The target is 8-oxo-dGTP diphosphatase from Legionellaceae.

Target sequence: MKVAIAVIYNSEQQILITKRAAHIPHGGFWEFPGGKLESHETPEAALLREIKEEVGLDVIQYDFLSQIDEPREKDTLSLFVFLIHQFHGEAKRLESQADLMWVKPHELRQFQFPATNQSILTWIDEHFSSKIDNRAC

Starting minibinder sequence: QRRRRLIRLYRRRRRRLIMQLAILKQGYKNAMSGEGIELMSPSQKKQYKAAKKDPKGFERKYRKEKRRLKRLIRREERRERAARRR

Co-folded model of the target and the binder:
Amino acid sequence: MKVAIAVIYNSEQQILITKRAAHIPHGGFWEFPGGKLESHETPEAALLREIKEEVGLDVIQYDFLSQIDEPREKDTLSLFVFLIHQFHGEAKRLESQADLMWVKPHELRQFQFPATNQSILTWIDEHFSSKIDNRAC
Amino acid sequence: QRRRRLIRLYRRRRRRLIMQLAILKQGYKNAMSGEGIELMSPSQKKQYKAAKKDPKGFERKYRKEKRRLKRLIRREERRERAARRR
Repeated sequence: MKVAIAVIYNSEQQILITKRAAHIPHGGFWEFPGGKLESHETPEAALLREIKEEVGLDVIQYDFLSQIDEPREKDTLSLFVFLIHQFHGEAKRLESQADLMWVKPHELRQFQFPATNQSILTWIDEHFSSKIDNRAC
Repeated sequence: QRRRRLIRLYRRRRRRLIMQLAILKQGYKNAMSGEGIELMSPSQKKQYKAAKKDPKGFERKYRKEKRRLKRLIRREERRERAARRR
């Protein structure tokens, strides 16, 4: 199974997360915008479509960051992770999301995410949080 | 009031530079590994081609730009601290 995941980074250096509706499986958990690839769809086409459908943003600039493969019993779950660093529009809950927030990278640990998102959180910690050391100043 | 505006300016510049440094680091990793070349943006594909053609030169340019961004980040931090002393 292949999934496109958006790490959307705004001009205030915050990342967009959405909360799952309470009544669905793992309700109340937070997640990154994204979704499964459709038949014959490229990961980047899925990315642009899912972002528009879920939160209403028009992507202007993106970069591919990483592919995360997680083996499962019957197949491999492939997560195609993209950074979105320029977009038009205001983020809205256009599907059944219970909440939507812009959160600084170092504050993401305060939110509950599914186990499948832990690799993405680790990647964000390694590249975007306070790991950029200012102590030499 | 002018001081508050300057503090916000320097803080915003510092955060933007931190994002640029993170993109640079990830871009270097992707260009040197070649993983996901079909998924790369046009700019990333250009970096991949440069890295393949001259890996040592590409690494040297990366290290130079990385140091430049770190210096700029520290400069903006110093500016913010100086503005807060007023």

All structures and binding effects described here are computed predictions, and none has been measured.

## Variant 1: M19E, Q26L, L39F

The binder takes M19E and Q26L in its first helix and L39F in the following loop, and predicted binding is weaker. Neither this variant nor the starting design can be placed reliably on the target, so contacts cannot explain the difference. The starting design remains the reference, the best design so far and the base for the next variant.

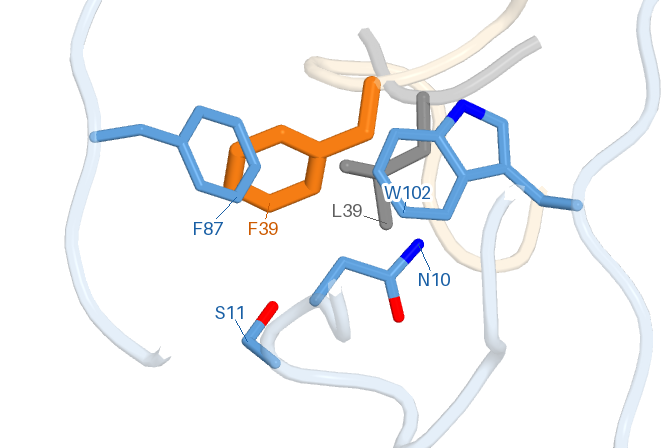
L39F near target N10, S11, F87 and W102, with the old binder laid onto the new pose (old side chain gray, new one orange, target residues blue). These views use one predicted model apiece and draw its polar contacts as dashes; the text counts only contacts that most of the models share.

## Variant 2: I18G, M19Y

With I18G and M19Y in helix 1, the design is expected to be a weaker binder. Its position on the target is again uncertain. Glycine tends to destabilize helices, which may contribute, but there are no dependable contacts to interpret.

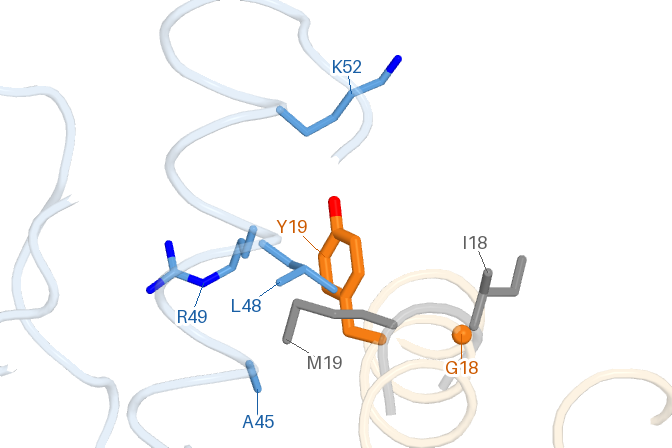
M19Y and I18G near target A45, L48, R49 and K52, with the old binder overlaid on the new pose.

## Variant 3: M19L, E77N

M19L in helix 1 comes with E77N in helix 3, and predicted binding is much stronger. The binder now has a well-defined pose, with L19 resting against target Y9 and H85. Its N77 only grazes target I132.

Leucine is hydrophobic like methionine but less flexible, which may suit those rings. The contacts point to M19L as the likelier cause, though the replacements are not tested separately. Both enter the new reference.

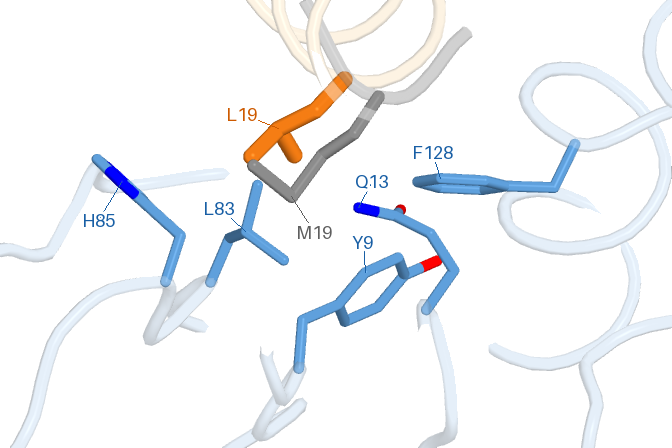
M19L among target Y9, Q13, L83, H85 and F128.

## Variant 4: A22M, E80M, R81V

Combining A22M in helix 1 with E80M and R81V in helix 3 makes predicted binding much weaker, and the pose becomes uncertain. In the reference, binder A22 nestles against target W123, H127 and F128, whereas binder E80 has no lasting contact and R81 just brushes target R135. Alanine probably lets the helix lie close to those rings in a way that methionine does not, although the other replacements could also matter.

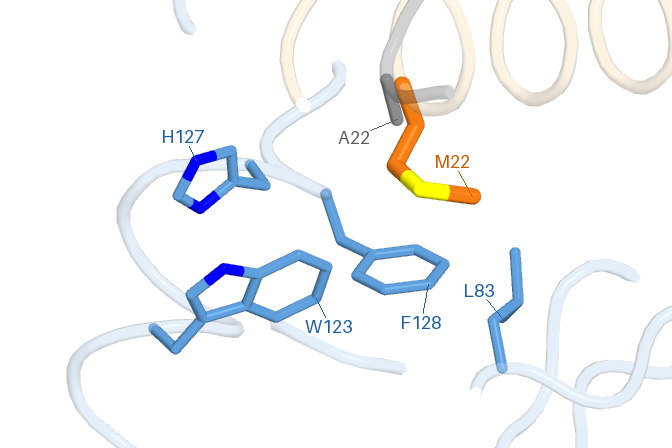
A22M beside target L83, W123, H127 and F128.

## Variant 5: E35S, G36N

The loop replacements E35S and G36N give what is expected to be a stronger binder. Both original residues only skim target F64. Now S35 has no consistent contact, while N36 lies against the ring, plausibly because asparagine offers a surface that glycine lacks. Binder R15 also gains contact with target E12. The pair is carried forward.

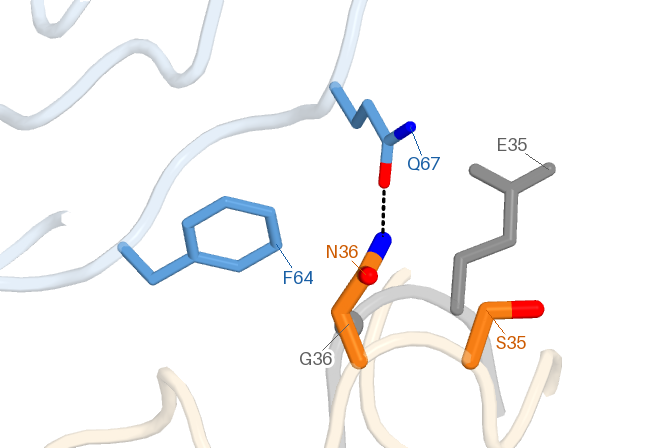
G36N and E35S near target F64 and Q67.

## Variant 6: N30F, Q44Y

After N30F in helix 1 and Q44Y in helix 2, predicted binding is much weaker. In the reference, binder N30 hydrogen-bonds to the backbone of target F64 and L65. Binder Q44 also bonds to the F64 backbone and rests against target D63 and F64.

Amide side chains are good partners for exposed backbone. Phenylalanine cannot make these bonds, and tyrosine holds its polar group in a different place, which may explain why the variant has no reliable pose.

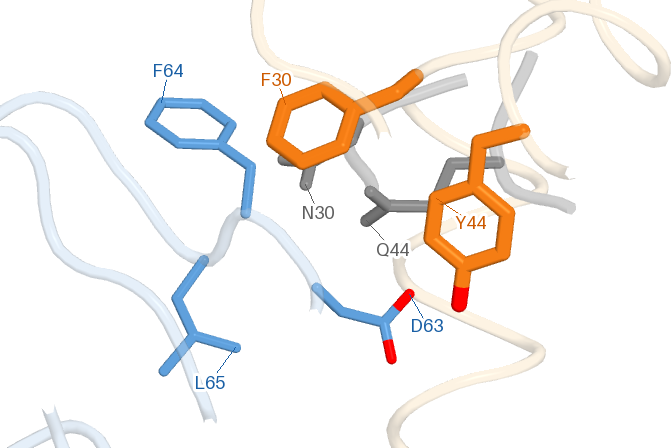
Q44Y and N30F alongside target D63, F64 and L65.

## Variant 7: M40F

A single loop replacement, M40F, makes predicted binding stronger. Methionine hardly reaches target F64, while phenylalanine settles against it. Because nothing else is replaced, the gain belongs to M40F, and the likely reason is better packing between aromatic rings. F40 joins the reference.

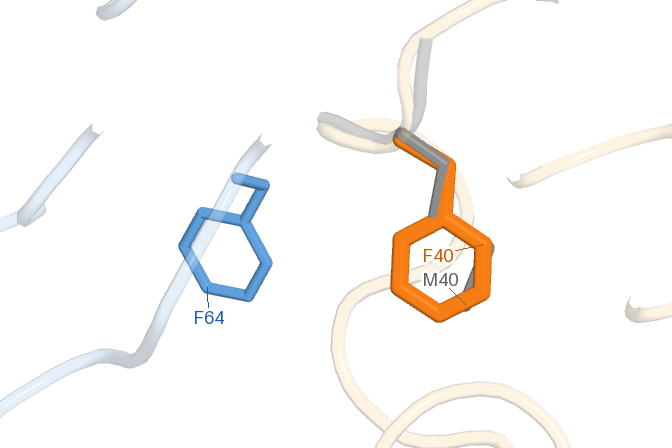
M40F next to target F64.

## Variant 8: A22Y, Q26M

Helix 1 receives A22Y and Q26M, and the result is expected to be a much weaker binder. Y22 still meets target H127 and F128 and adds W123. M26 touches target D63 and L65 but loses the glutamine's hydrogen bonds to W123 and the L65 backbone.

Although binder I23 gains target L83, binder I18, L19 and K25 lose their packing against target F128, H85 and H127, respectively. The bulky tyrosine may be propping the helix away, compounding the missing bonds.

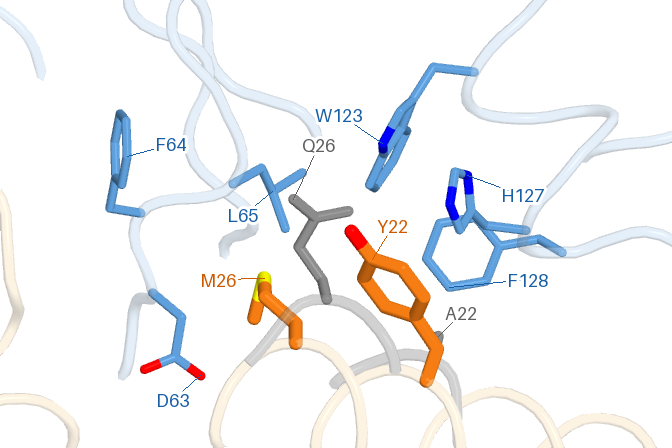
A22Y and Q26M with target D63, F64, L65, W123, H127 and F128.

## Variant 9: R8E, L39F, K61E

This variant combines R8E in helix 1, L39F in the loop and K61E in helix 3. Predicted binding is stronger, and all three are kept. F39 retains the leucine's contacts with target P43, F64 and F80 and extends to F82, suggesting that it fills this hydrophobic patch more fully. Binder A22 also picks up target W123, and binder I23 picks up target L83.

Binder positions 8 and 61 make no regular contact before or after, though their charge reversals could act indirectly. L39F also appears in the weaker variant 1, but with different companions and no settled pose.

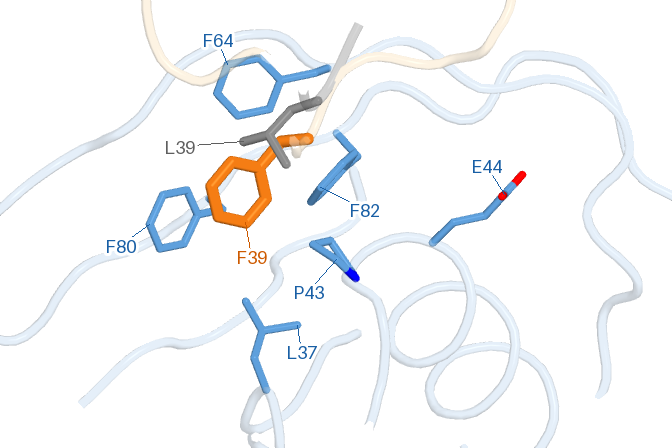
L39F among target L37, P43, E44, F64, F80 and F82.

## Variant 10: L19W, K25T, F39M

With L19W and K25T in helix 1 and F39M in the loop, predicted binding is weaker. W19 hydrogen-bonds to target Y9 and reaches I15, L83 and P105, but leaves H85. M39 keeps the phenylalanine's partners and adds target L37, while T25 loses a faint contact with target H127.

Binder R12 and R15 gain hydrogen bonds to target Q13, yet binder I18, A22 and I23 lose their packing against target F128, W123 and H85, respectively. Accommodating tryptophan may cost the helix more than the new contacts return.

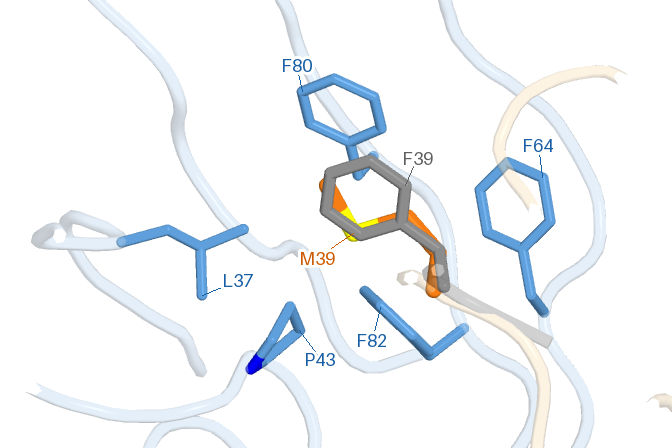
F39M with target L37, P43, F64, F80 and F82.

## Variant 11: L19P, I23L, K25F

Putting L19P, I23L and K25F into helix 1 yields what is expected to be a much weaker binder. P19 holds on to target Y9 but loses H85 and F128, and L23 trades target H85 for D63. Binder F25 now leans on target H127, and binder N77 gains a hydrogen bond to target D133. Proline is the main suspect, since it disrupts a helix's own backbone hydrogen bonds as well as offering less packing surface.

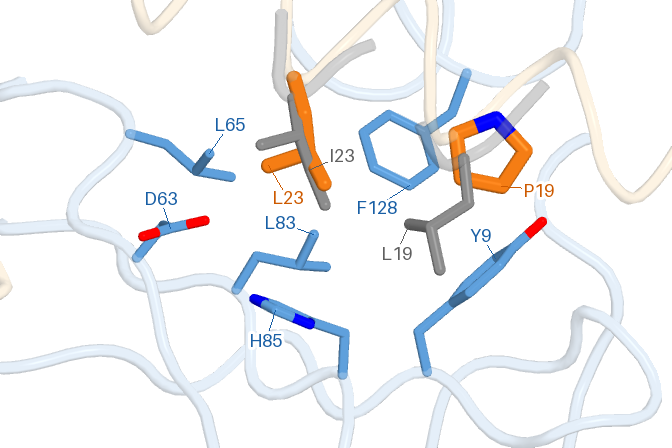
I23L and L19P near target Y9, D63, L65, L83, H85 and F128.

## Variant 12: L19F, I23H, F39Q

L19F and I23H in helix 1, together with F39Q in the loop, make predicted binding much weaker. The binder adopts a different pose. F19 moves to a patch including target L65, I68 and W123, H23 hydrogen-bonds to target S119, and Q39 only brushes target A115. Placing polar side chains at two hydrophobic positions probably removes much of what favors the original arrangement.

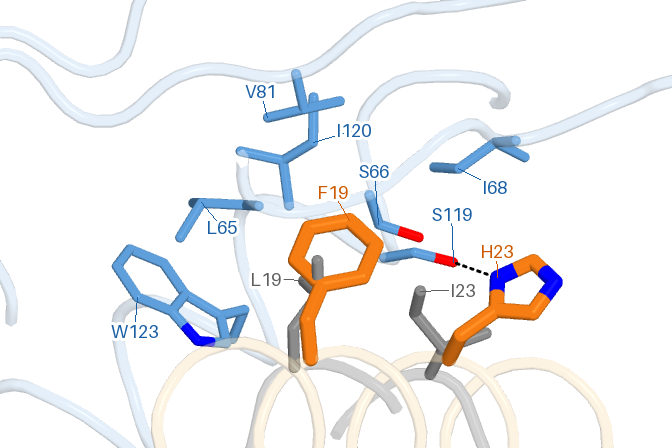
L19F and I23H near target L65, S66, I68, V81, S119, I120 and W123, with the old binder overlaid on the new pose.

## Variant 13: Q26W, N30I

When helix 1 carries Q26W and N30I, predicted binding is much weaker. W26 lies against target L65, W123 and H127 and bonds to the F64 backbone, but the glutamine's hydrogen bonds to L65 and W123 disappear. I30 touches target F64 without the asparagine's backbone bonds. Binder I18, L19 and A22 also lose some packing. Hydrophobic bulk seems a poor substitute for well-placed amides here.

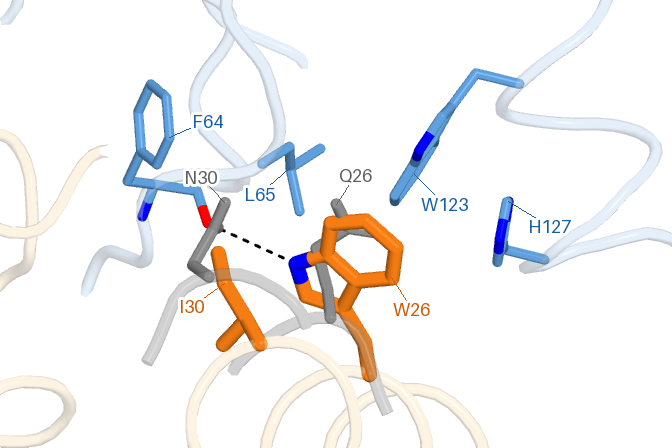
Q26W and N30I beside target F64, L65, W123 and H127.

## Variant 14: A22M, F40Y, S41K

A design with A22M in helix 1 and F40Y and S41K in the loop is expected to be a much weaker binder. The pose shifts, M22 loses target W123, and Y40 scarcely meets target F64. K41 forms a salt bridge with target D63, replacing the serine's hydrogen bond to it and contact with Y62. Binder I18 and Q44 lose packing against target F128 and F64, respectively.

Every variant that enlarges A22 fares badly, which suggests limited room there, though each carries other replacements too.

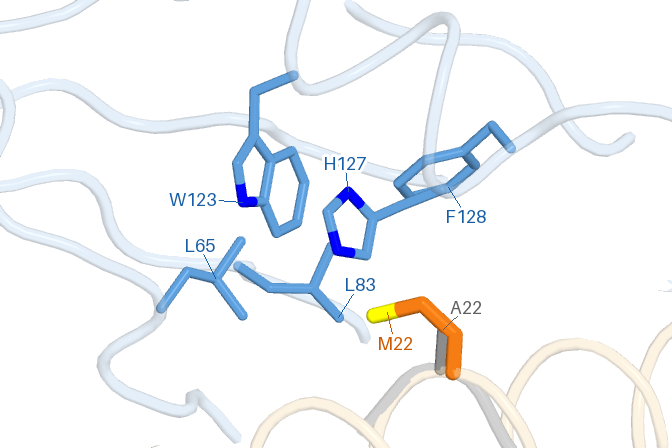
A22M among target L65, L83, W123, H127 and F128.

## Variant 15: R15W, K66F

R15W in helix 1 and K66F in helix 3 leave predicted binding weaker. Binder R15 forms a salt bridge with target E12, despite sitting near the like-charged target K104. W15 rests against target Y9 and Q13 but cannot pair with that acid, a plausible reason for the decline. Binder position 66 has no steady contact either way. Elsewhere, binder F39 gains target L37 and binder K70 gains target I132, while binder A22 loses target W123.

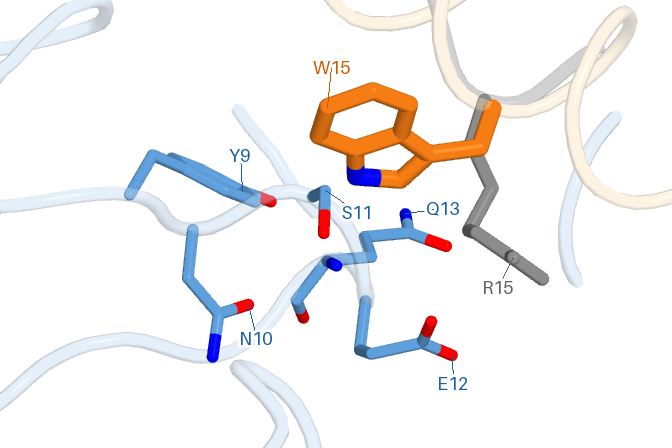
R15W near target Y9, N10, S11, E12 and Q13.

## Variant 16: I23V, F39H

Pairing I23V in helix 1 with F39H in the loop gives weaker predicted binding. The shorter V23 keeps target H85 but loses L83. H39 gains a hydrogen bond to target E44 and gives up F82. Binder A22 also loses target W123, and binder N36 loses a hydrogen bond to target Q67. The new polar contact apparently does not make up for these losses.

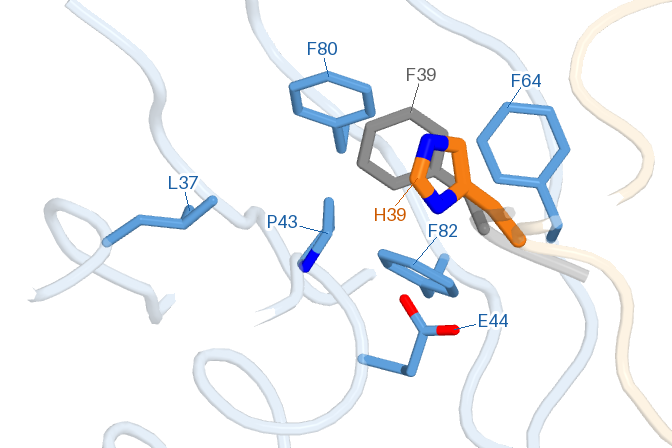
F39H with target L37, P43, E44, F64, F80 and F82.

## What this target wants

The best design is variant 9, which is expected to be a much stronger binder than the starting design. It carries R8E, M19L, E35S, G36N, L39F, M40F, K61E and E77N.

Final sequence: QRRRRLIELYRRRRRRLILQLAILKQGYKNAMSGSNIEFFSPSQKKQYKAAKKDPKGFEREYRKEKRRLKRLIRRENRRERAARRR

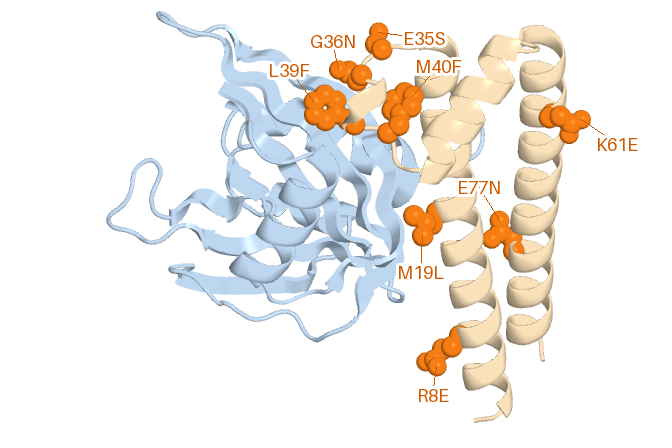
The final complex, with the target pale blue, the binder pale orange and side chains that differ from the start as orange spheres.

The predictions favor a close-fitting hydrophobic face on helix 1. Binder I18, L19 and I23 supply medium-sized aliphatic side chains for target Y9, L83, H85 and F128, while the small A22 sits against target W123, H127 and F128. Binder R15 adds a positive charge beside target E12.

Along the backbone of target F64 and L65, they favor the amides of binder Q26, N30 and Q44, supported by hydrogen bonds from binder N36 to target Q67 and from binder S41 to target D63. In the loop, they favor phenylalanine at 39 for target P43, F64, F80 and F82, and at 40 for F64.

Only M40F is tested alone, so the other preferences are inferences. On that evidence, the predictions argue against enlarging binder position 22, putting proline or large aromatics at 19, making 23 or 39 polar, removing the charge at 15, or trading the backbone-binding amides for hydrophobic bulk.